Q: The surface this minibinder covers on bacterial FMN-dependent NADPH-azoreductase spans helix, strand and loop, with aromatic rings set among charged side chains.

Target: MITVLFGGSRPEGNTAQLTKMALKGHDYEWFDLTQYRLNPVRDVRHDGSVITVYEDDYKKIIDKVLASDTVIFASPVYWYSLSASLKAFIDHWSETLMDPDYRDFKTKMSEKDFRLIIVGGDFPKVKAKPCITQMKYSLEFLGGTLSGYIIGTAEKPGDIKKDSYALDRAQEWQETLSRNE

Starting binder: MIAYEIMYILKNKKDRDAQFNAAYAELKKYSKKSGMTLDEVQEIAEDAQEAFYNGDEESAKEILELLE

Predicted starting complex, target first:
Amino acid sequence: MITVLFGGSRPEGNTAQLTKMALKGHDYEWFDLTQYRLNPVRDVRHDGSVITVYEDDYKKIIDKVLASDTVIFASPVYWYSLSASLKAFIDHWSETLMDPDYRDFKTKMSEKDFRLIIVGGDFPKVKAKPCITQMKYSLEFLGGTLSGYIIGTAEKPGDIKKDSYALDRAQEWQETLSRNE
Amino acid sequence: MIAYEIMYILKNKKDRDAQFNAAYAELKKYSKKSGMTLDEVQEIAEDAQEAFYNGDEESAKEILELLE
């Protein structure tokens, strides 16, 4: 099963288009993270102070991620980083690590094919590489692996179709993902 | 030699995306004979272009010469 965590603000924008090209002909579930409530993760360090983590949509999303064989993160490059909504999802991993209902969290994350698609307008093949490194280290801490990534270049709507490299890599994923090797 | 061809592209194209796309395309042709994966081709193109962008042509050349 393939699950997409989409952090873009434009559901038909360049990042979404590239991701859907890579998944053409595949069954997948799509989470537009901007349509879900992800509360800020809070740090409580003072004695006698308890901040209750309010219920939000995180459990719904992480449960689907843990049930998936392949997870694709898809984000535009905002200020040379992942989108705020995708980062908010990742921040919740701190809570999941401590949650007794998710004792197998690291084990399940270590078994998955994780991939990243990012699209930016300012020389992203060089300047957006910190997004790749950030995701790589975050997954490695959990015992997982970033299996692959695509960095697309696009500024205006539709520009992603002009990035012959990004289209070639999306086509390669389209052809290889169904075999999960 | 592939290293010479890629360095020529890096030195002579001004459009950074056209530069990357041309370098990737040449490396992909090479990879068909060498058994390299497209992931490996992507990373080499990115590393060489990054070194060149940072003014380190010697590192860019060394990265590409390791393909030989």

How do they meet?

A: Every structure and binding outcome here is computed rather than measured. Binder helix 2 lays F20 and Y24 against target Y165, while helix 3 runs past target R169, Y149, K129 and F123. Each candidate edits the baseline, the best design so far.

Q: Binder Q49 rests on target F123, and I63 in helix 4 has no steady contact. Is binding better after Q49T+I63L, or not?

A: Far better, by prediction, so this becomes the baseline. T49 still touches F123, while binder N21 and Y53 gain hydrogen bonds to target D163 and K127. The shorter threonine may let its neighbours settle, but neither edit is isolated.

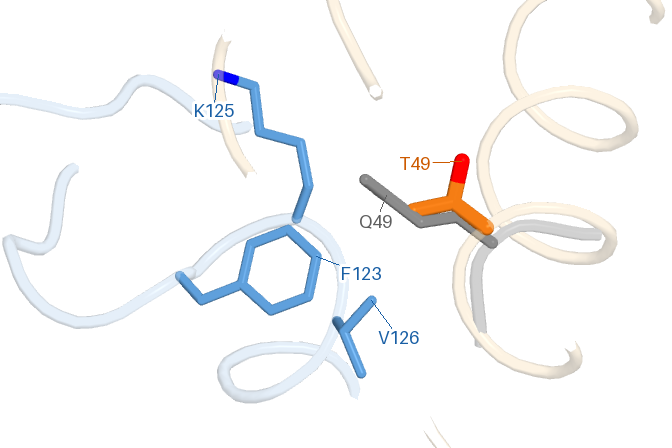
Q49T beside target F123, K125 and V126, with the old side chain gray, the new orange and target residues blue. Here and below, any dashes link polar atoms that lie close in one sampled model; a bond that most other predictions lack is treated as absent in the text.

Q: Binder Y24 lies against target Y165, D168 and R169, hydrogen bonding to D168; binder E43 grazes target Y149. Would Y24F+E43D strengthen the grip?

A: No, the predicted grip weakens greatly. No reliable bound arrangement emerges, so losing the tyrosine hydroxyl is only a possible cause.

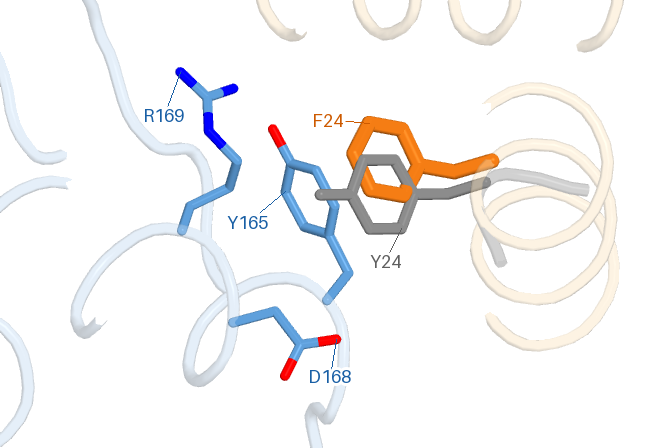
Y24F with target Y165, D168 and R169.

Q: What is the expected outcome of Y24F+K61R, pairing the same ring edit with a helix 4 position away from the interface?

A: Probably much diminished binding. F24 keeps target Y165 and R169 but loses D168, and R61 makes no steady contact. The missing hydrogen bond is the likely cost.

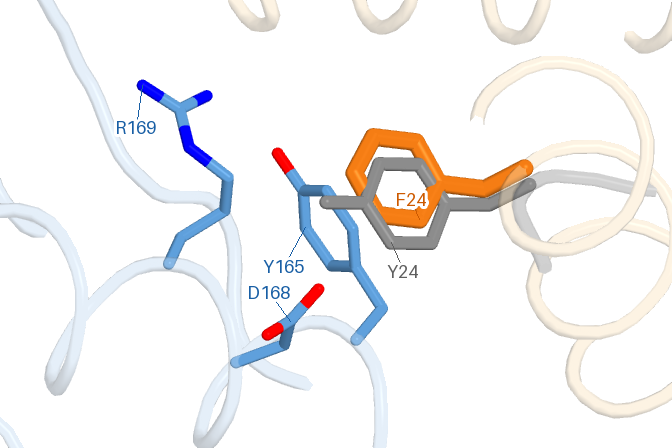
Y24F near target Y165, D168 and R169.

Q: Binder R16 forms a salt bridge with target D122, touches F123 and sits near the like-charged K127. Binder Y4 in helix 1 has no lasting contact. Can I order Y4D+R16K without losing binding?

A: Yes, predicted binding holds steady, though the baseline stays. K16 keeps only F123, and D4 remains uninvolved. Losing an attraction and a repulsion together may even out.

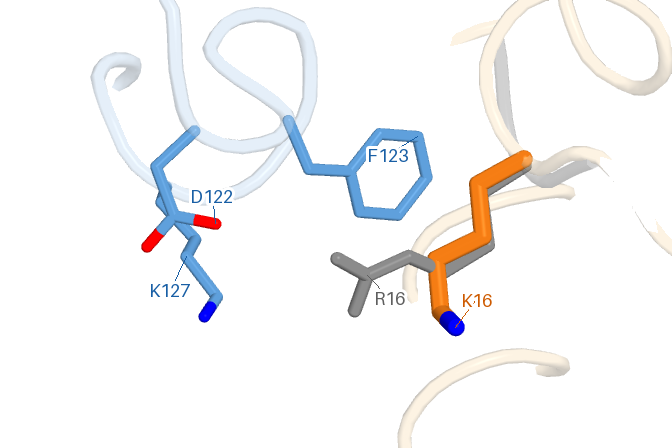
R16K with target D122, F123 and K127.

Q: Binder N21 hydrogen bonds to target D163, and binder Y53 leans on target F123 and K127, bonding to the latter. Is N21W+Y53Q worse than the baseline?

A: Yes, it is predicted to be far worse, with no dependable placement on the target. Tryptophan may crowd a small polar site, or glutamine may poorly replace a ring.

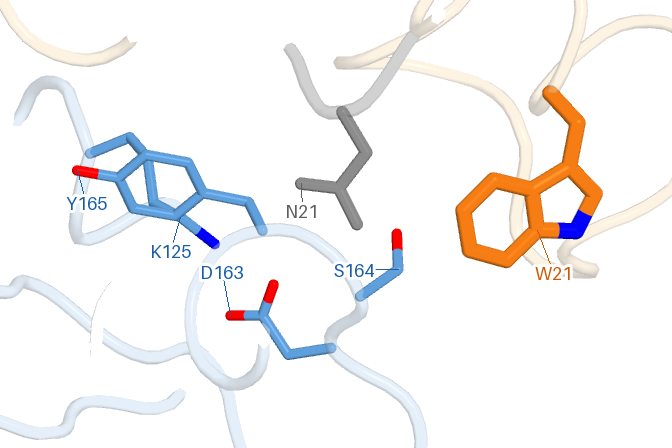
N21W, laid onto the earlier design's pose, near target K125, D163, S164 and Y165.

Q: Binder E46 touches and hydrogen bonds to target Y149, and binder R16 still pairs with target D122. Does binding survive R16K+E46I intact?

A: Yes, and predicted binding improves, so both edits carry forward. K16 touches target F123, while I46 lies against Y149 and K129. Since R16K changes little alongside Y4D, isoleucine is the likelier contributor, perhaps suiting the tyrosine ring and lysine's hydrocarbon stem.

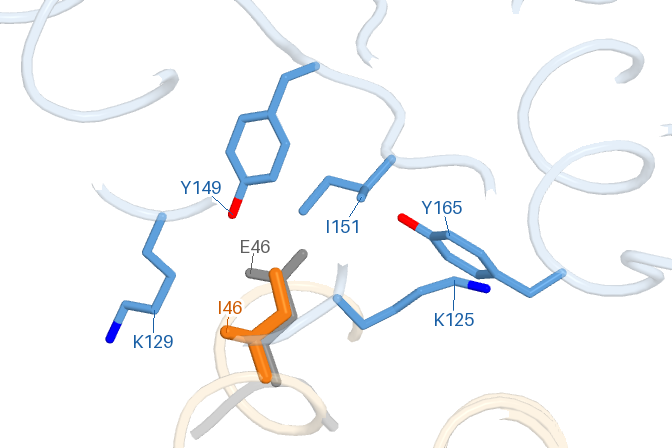
E46I among target K125, K129, Y149, I151 and Y165.

Q: Binder D17 pairs with target K125 and hydrogen bonds to T153, while binder Y53 holds target F123 and K127. Is binding better after D17W+Y53I?

A: No, it is modelled as much worse. Both new side chains touch only F123, and binder N21 loses its bond to target D163. The lost polar contacts may matter, but the blame cannot be divided.

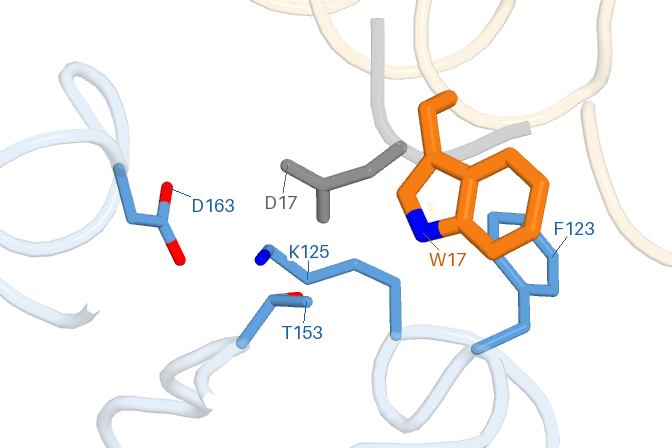
D17W with target F123, K125, T153 and D163.

Q: Binder K13, in a loop, has no steady contact; binder E43 now touches and hydrogen bonds to target Y149. Would K13V+E43D strengthen the grip?

A: Yes, it strengthens predicted binding and becomes the baseline. D43 keeps the hydrogen bond, and V13 stays off the target. Binder L38, I46 and Y53 gain packing against target R169, K125 and V126, respectively, while binder D17 loses its salt bridge and hydrogen bond. A subtle reseating, from either edit, may explain the gain.

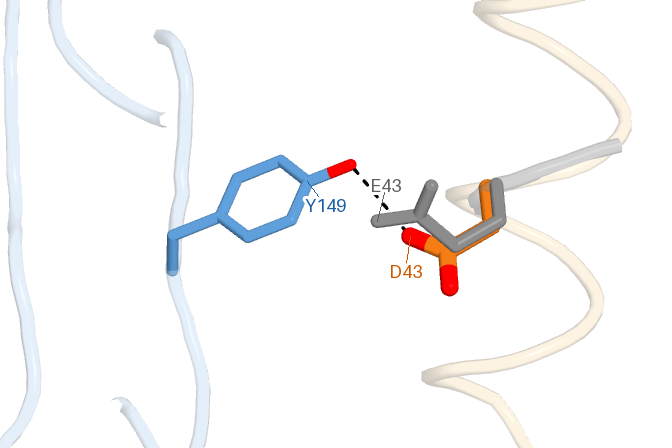
E43D beside target Y149.

Q: With binder Y24 still bonded to target D168, and binder T49 on target F123, what is the expected outcome of Y24F+T49S?

A: Probably a large loss of binding. F24 retains only target Y165, and S49 just brushes F123 and V126. Both ends of the interface appear to loosen.

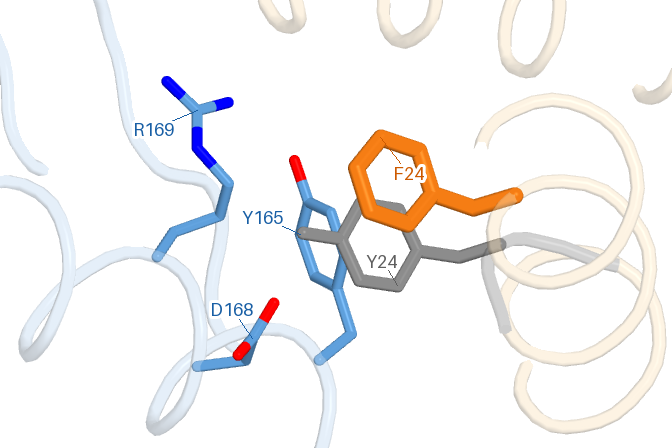
Y24F alongside target Y165, D168 and R169.

Q: Binder I46 sits against target K125, K129 and Y149. Can I safely order Y24F+I46E, which also edits the tyrosine bonded to target D168?

A: No, predicted binding drops sharply. E46 regains its hydrogen bond to Y149 but leaves K125, and F24 lacks D168. Every candidate with Y24F so far fares badly, so the reversal's own effect is unclear.

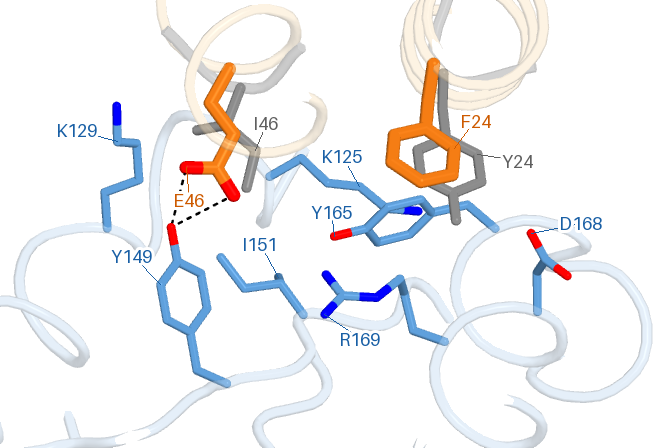
I46E and Y24F with target K125, K129, Y149, Y165, D168 and R169.

Q: Binder D43 hydrogen bonds to target Y149, and binder D47 forms a salt bridge with target K129. Is D43S+D47G worse than the baseline?

A: No, the predictions are comparable, and the baseline stays. S43 hardly reaches Y149, G47 has no steady contact, and binder I46 loses its lysine contacts. These interactions seem dispensable, perhaps because binder E50 still pairs with K129.

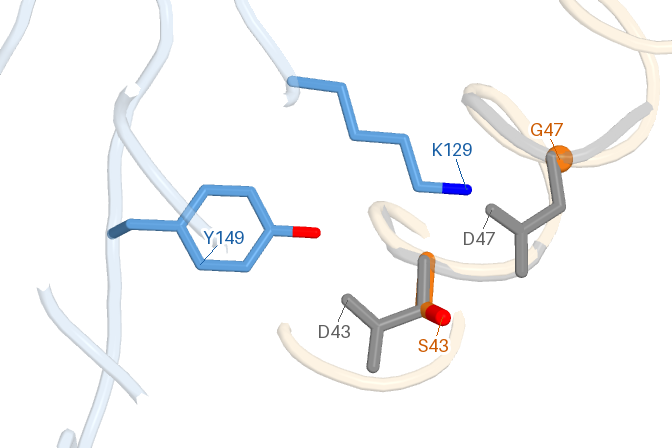
D43S and D47G near target K129 and Y149.

Q: Binder F20 lies on target K125 and Y165, a helical turn from binder Y24 and its bond to target D168. Does binding survive F20Y+Y24H intact?

A: No, modelled binding weakens greatly. Y20 adds a hydrogen bond to Y165, but H24 touches only that ring, and binder K28 switches its salt bridge from target D168 to E172. Histidine may be too short to do tyrosine's job, though Y20 could also contribute.

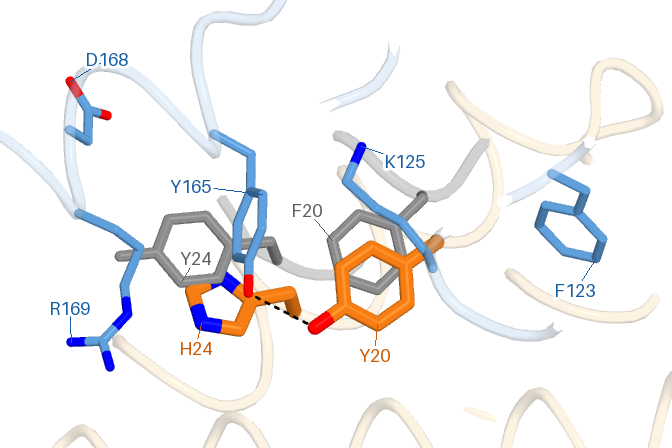
Y24H and F20Y with target F123, K125, Y165, D168 and R169.

Q: Is binding better after Y24K+T49L, which replaces the binder's ring on target Y165, D168 and R169 and its threonine on target F123?

A: No, the prediction is far worse, and the complex is too uncertain to read contacts from. Lysine could in principle pair with D168, but it lacks a flat packing face and might be repelled by R169. Leucine's share is unknown.

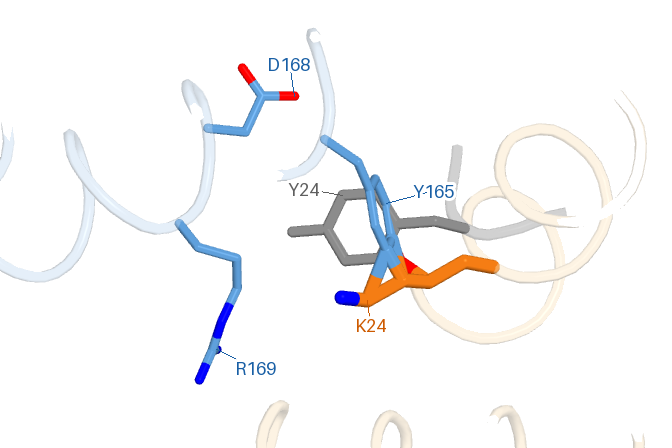
Y24K with target Y165, D168 and R169.

Q: Binder L38 rests against target R169 and E172, and binder F20 against target K125 and Y165. Would F20Y+L38E strengthen the grip?

A: No, the computed grip is much weaker. Y20 keeps the same partners, but E38 sits near the negative charges of target D168 and E172, and binder Y24 loses D168 and R169. Repulsion plausibly disturbs this corner, although F20Y is not cleared.

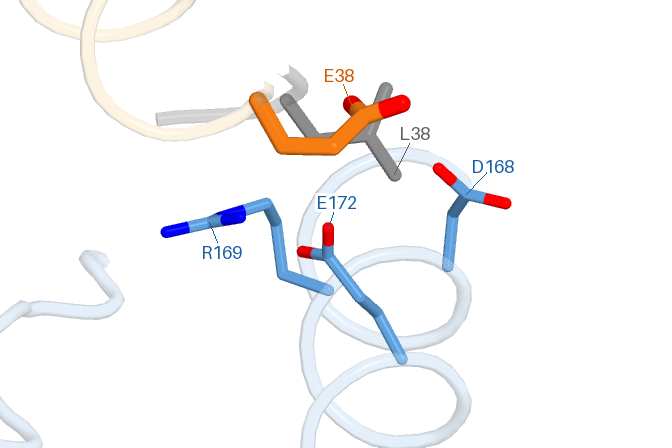
L38E beside target D168, R169 and E172.

Q: Binder D39 forms a salt bridge with target R169. What is the expected outcome of F20Q+D39V, which also changes the ring on target K125 and Y165?

A: Probably greatly diminished binding, with no trustworthy bound structure. Losing the aromatic packing, the charge pair or both could account for it.

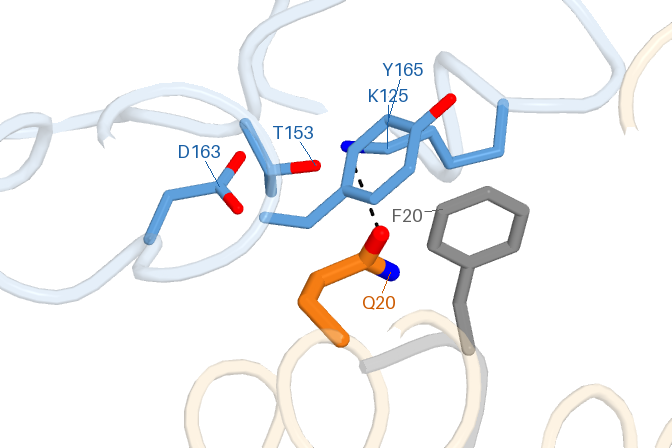
F20Q near target K125, T153, D163 and Y165.

Q: Binder Y24 and K28 both engage target D168, by hydrogen bond and salt bridge. Can I order Y24L+K28R without worry?

A: No, binding is expected to fall steeply. L24 touches only target Y165, and R28 merely skims D168. Keeping a greasy side chain and a positive charge apparently cannot replace the original pair's geometry.

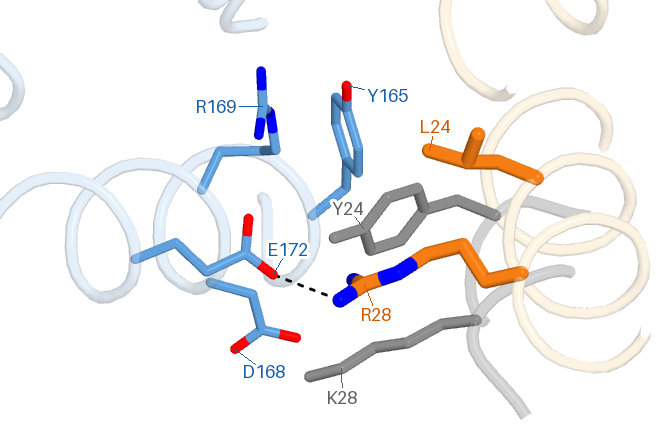
Y24L and K28R with target Y165, D168, R169 and E172.

Q: Which design comes out best overall?

A: The one carrying K13V+R16K+E43D+E46I+Q49T+I63L. It has a confidently modelled interface and is predicted to bind far better than the start.

Final binder: MIAYEIMYILKNVKDKDAQFNAAYAELKKYSKKSGMTLDEVQDIAIDATEAFYNGDEESAKELLELLE

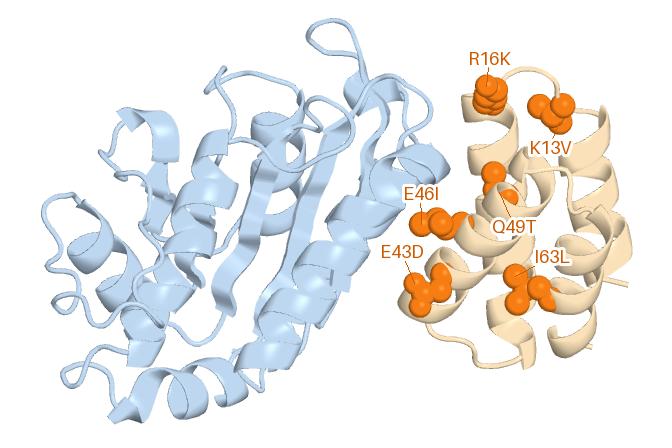
The final complex, with the target pale blue, the binder pale orange and side chains that differ from the start as orange spheres.

Q: What does this target want from a binder?

A: Most consistently, the predictions favor tyrosine at binder position 24, with its ring against target Y165 and R169 and its hydroxyl bonded to D168. Every candidate with phenylalanine, histidine, lysine or leucine there does much worse, though each carries a second edit. Around it, the best design keeps aromatic F20, hydrophobic L38, K28 and D39 paired with target D168 and R169, and Q42 hydrogen bonding to target Y149, Y165 and R169.

Further along binder helix 3, they favor isoleucine at 46 against target Y149, compact threonine at 49 on target F123, and tyrosine at 53 across target F123, V126 and K127. Binder positions 16, 43 and 47 look more tolerant. With the caution that edits come in pairs, the predictions argue against an acid at 38, tryptophan at 17 or 21, and replacing F20 or Y53.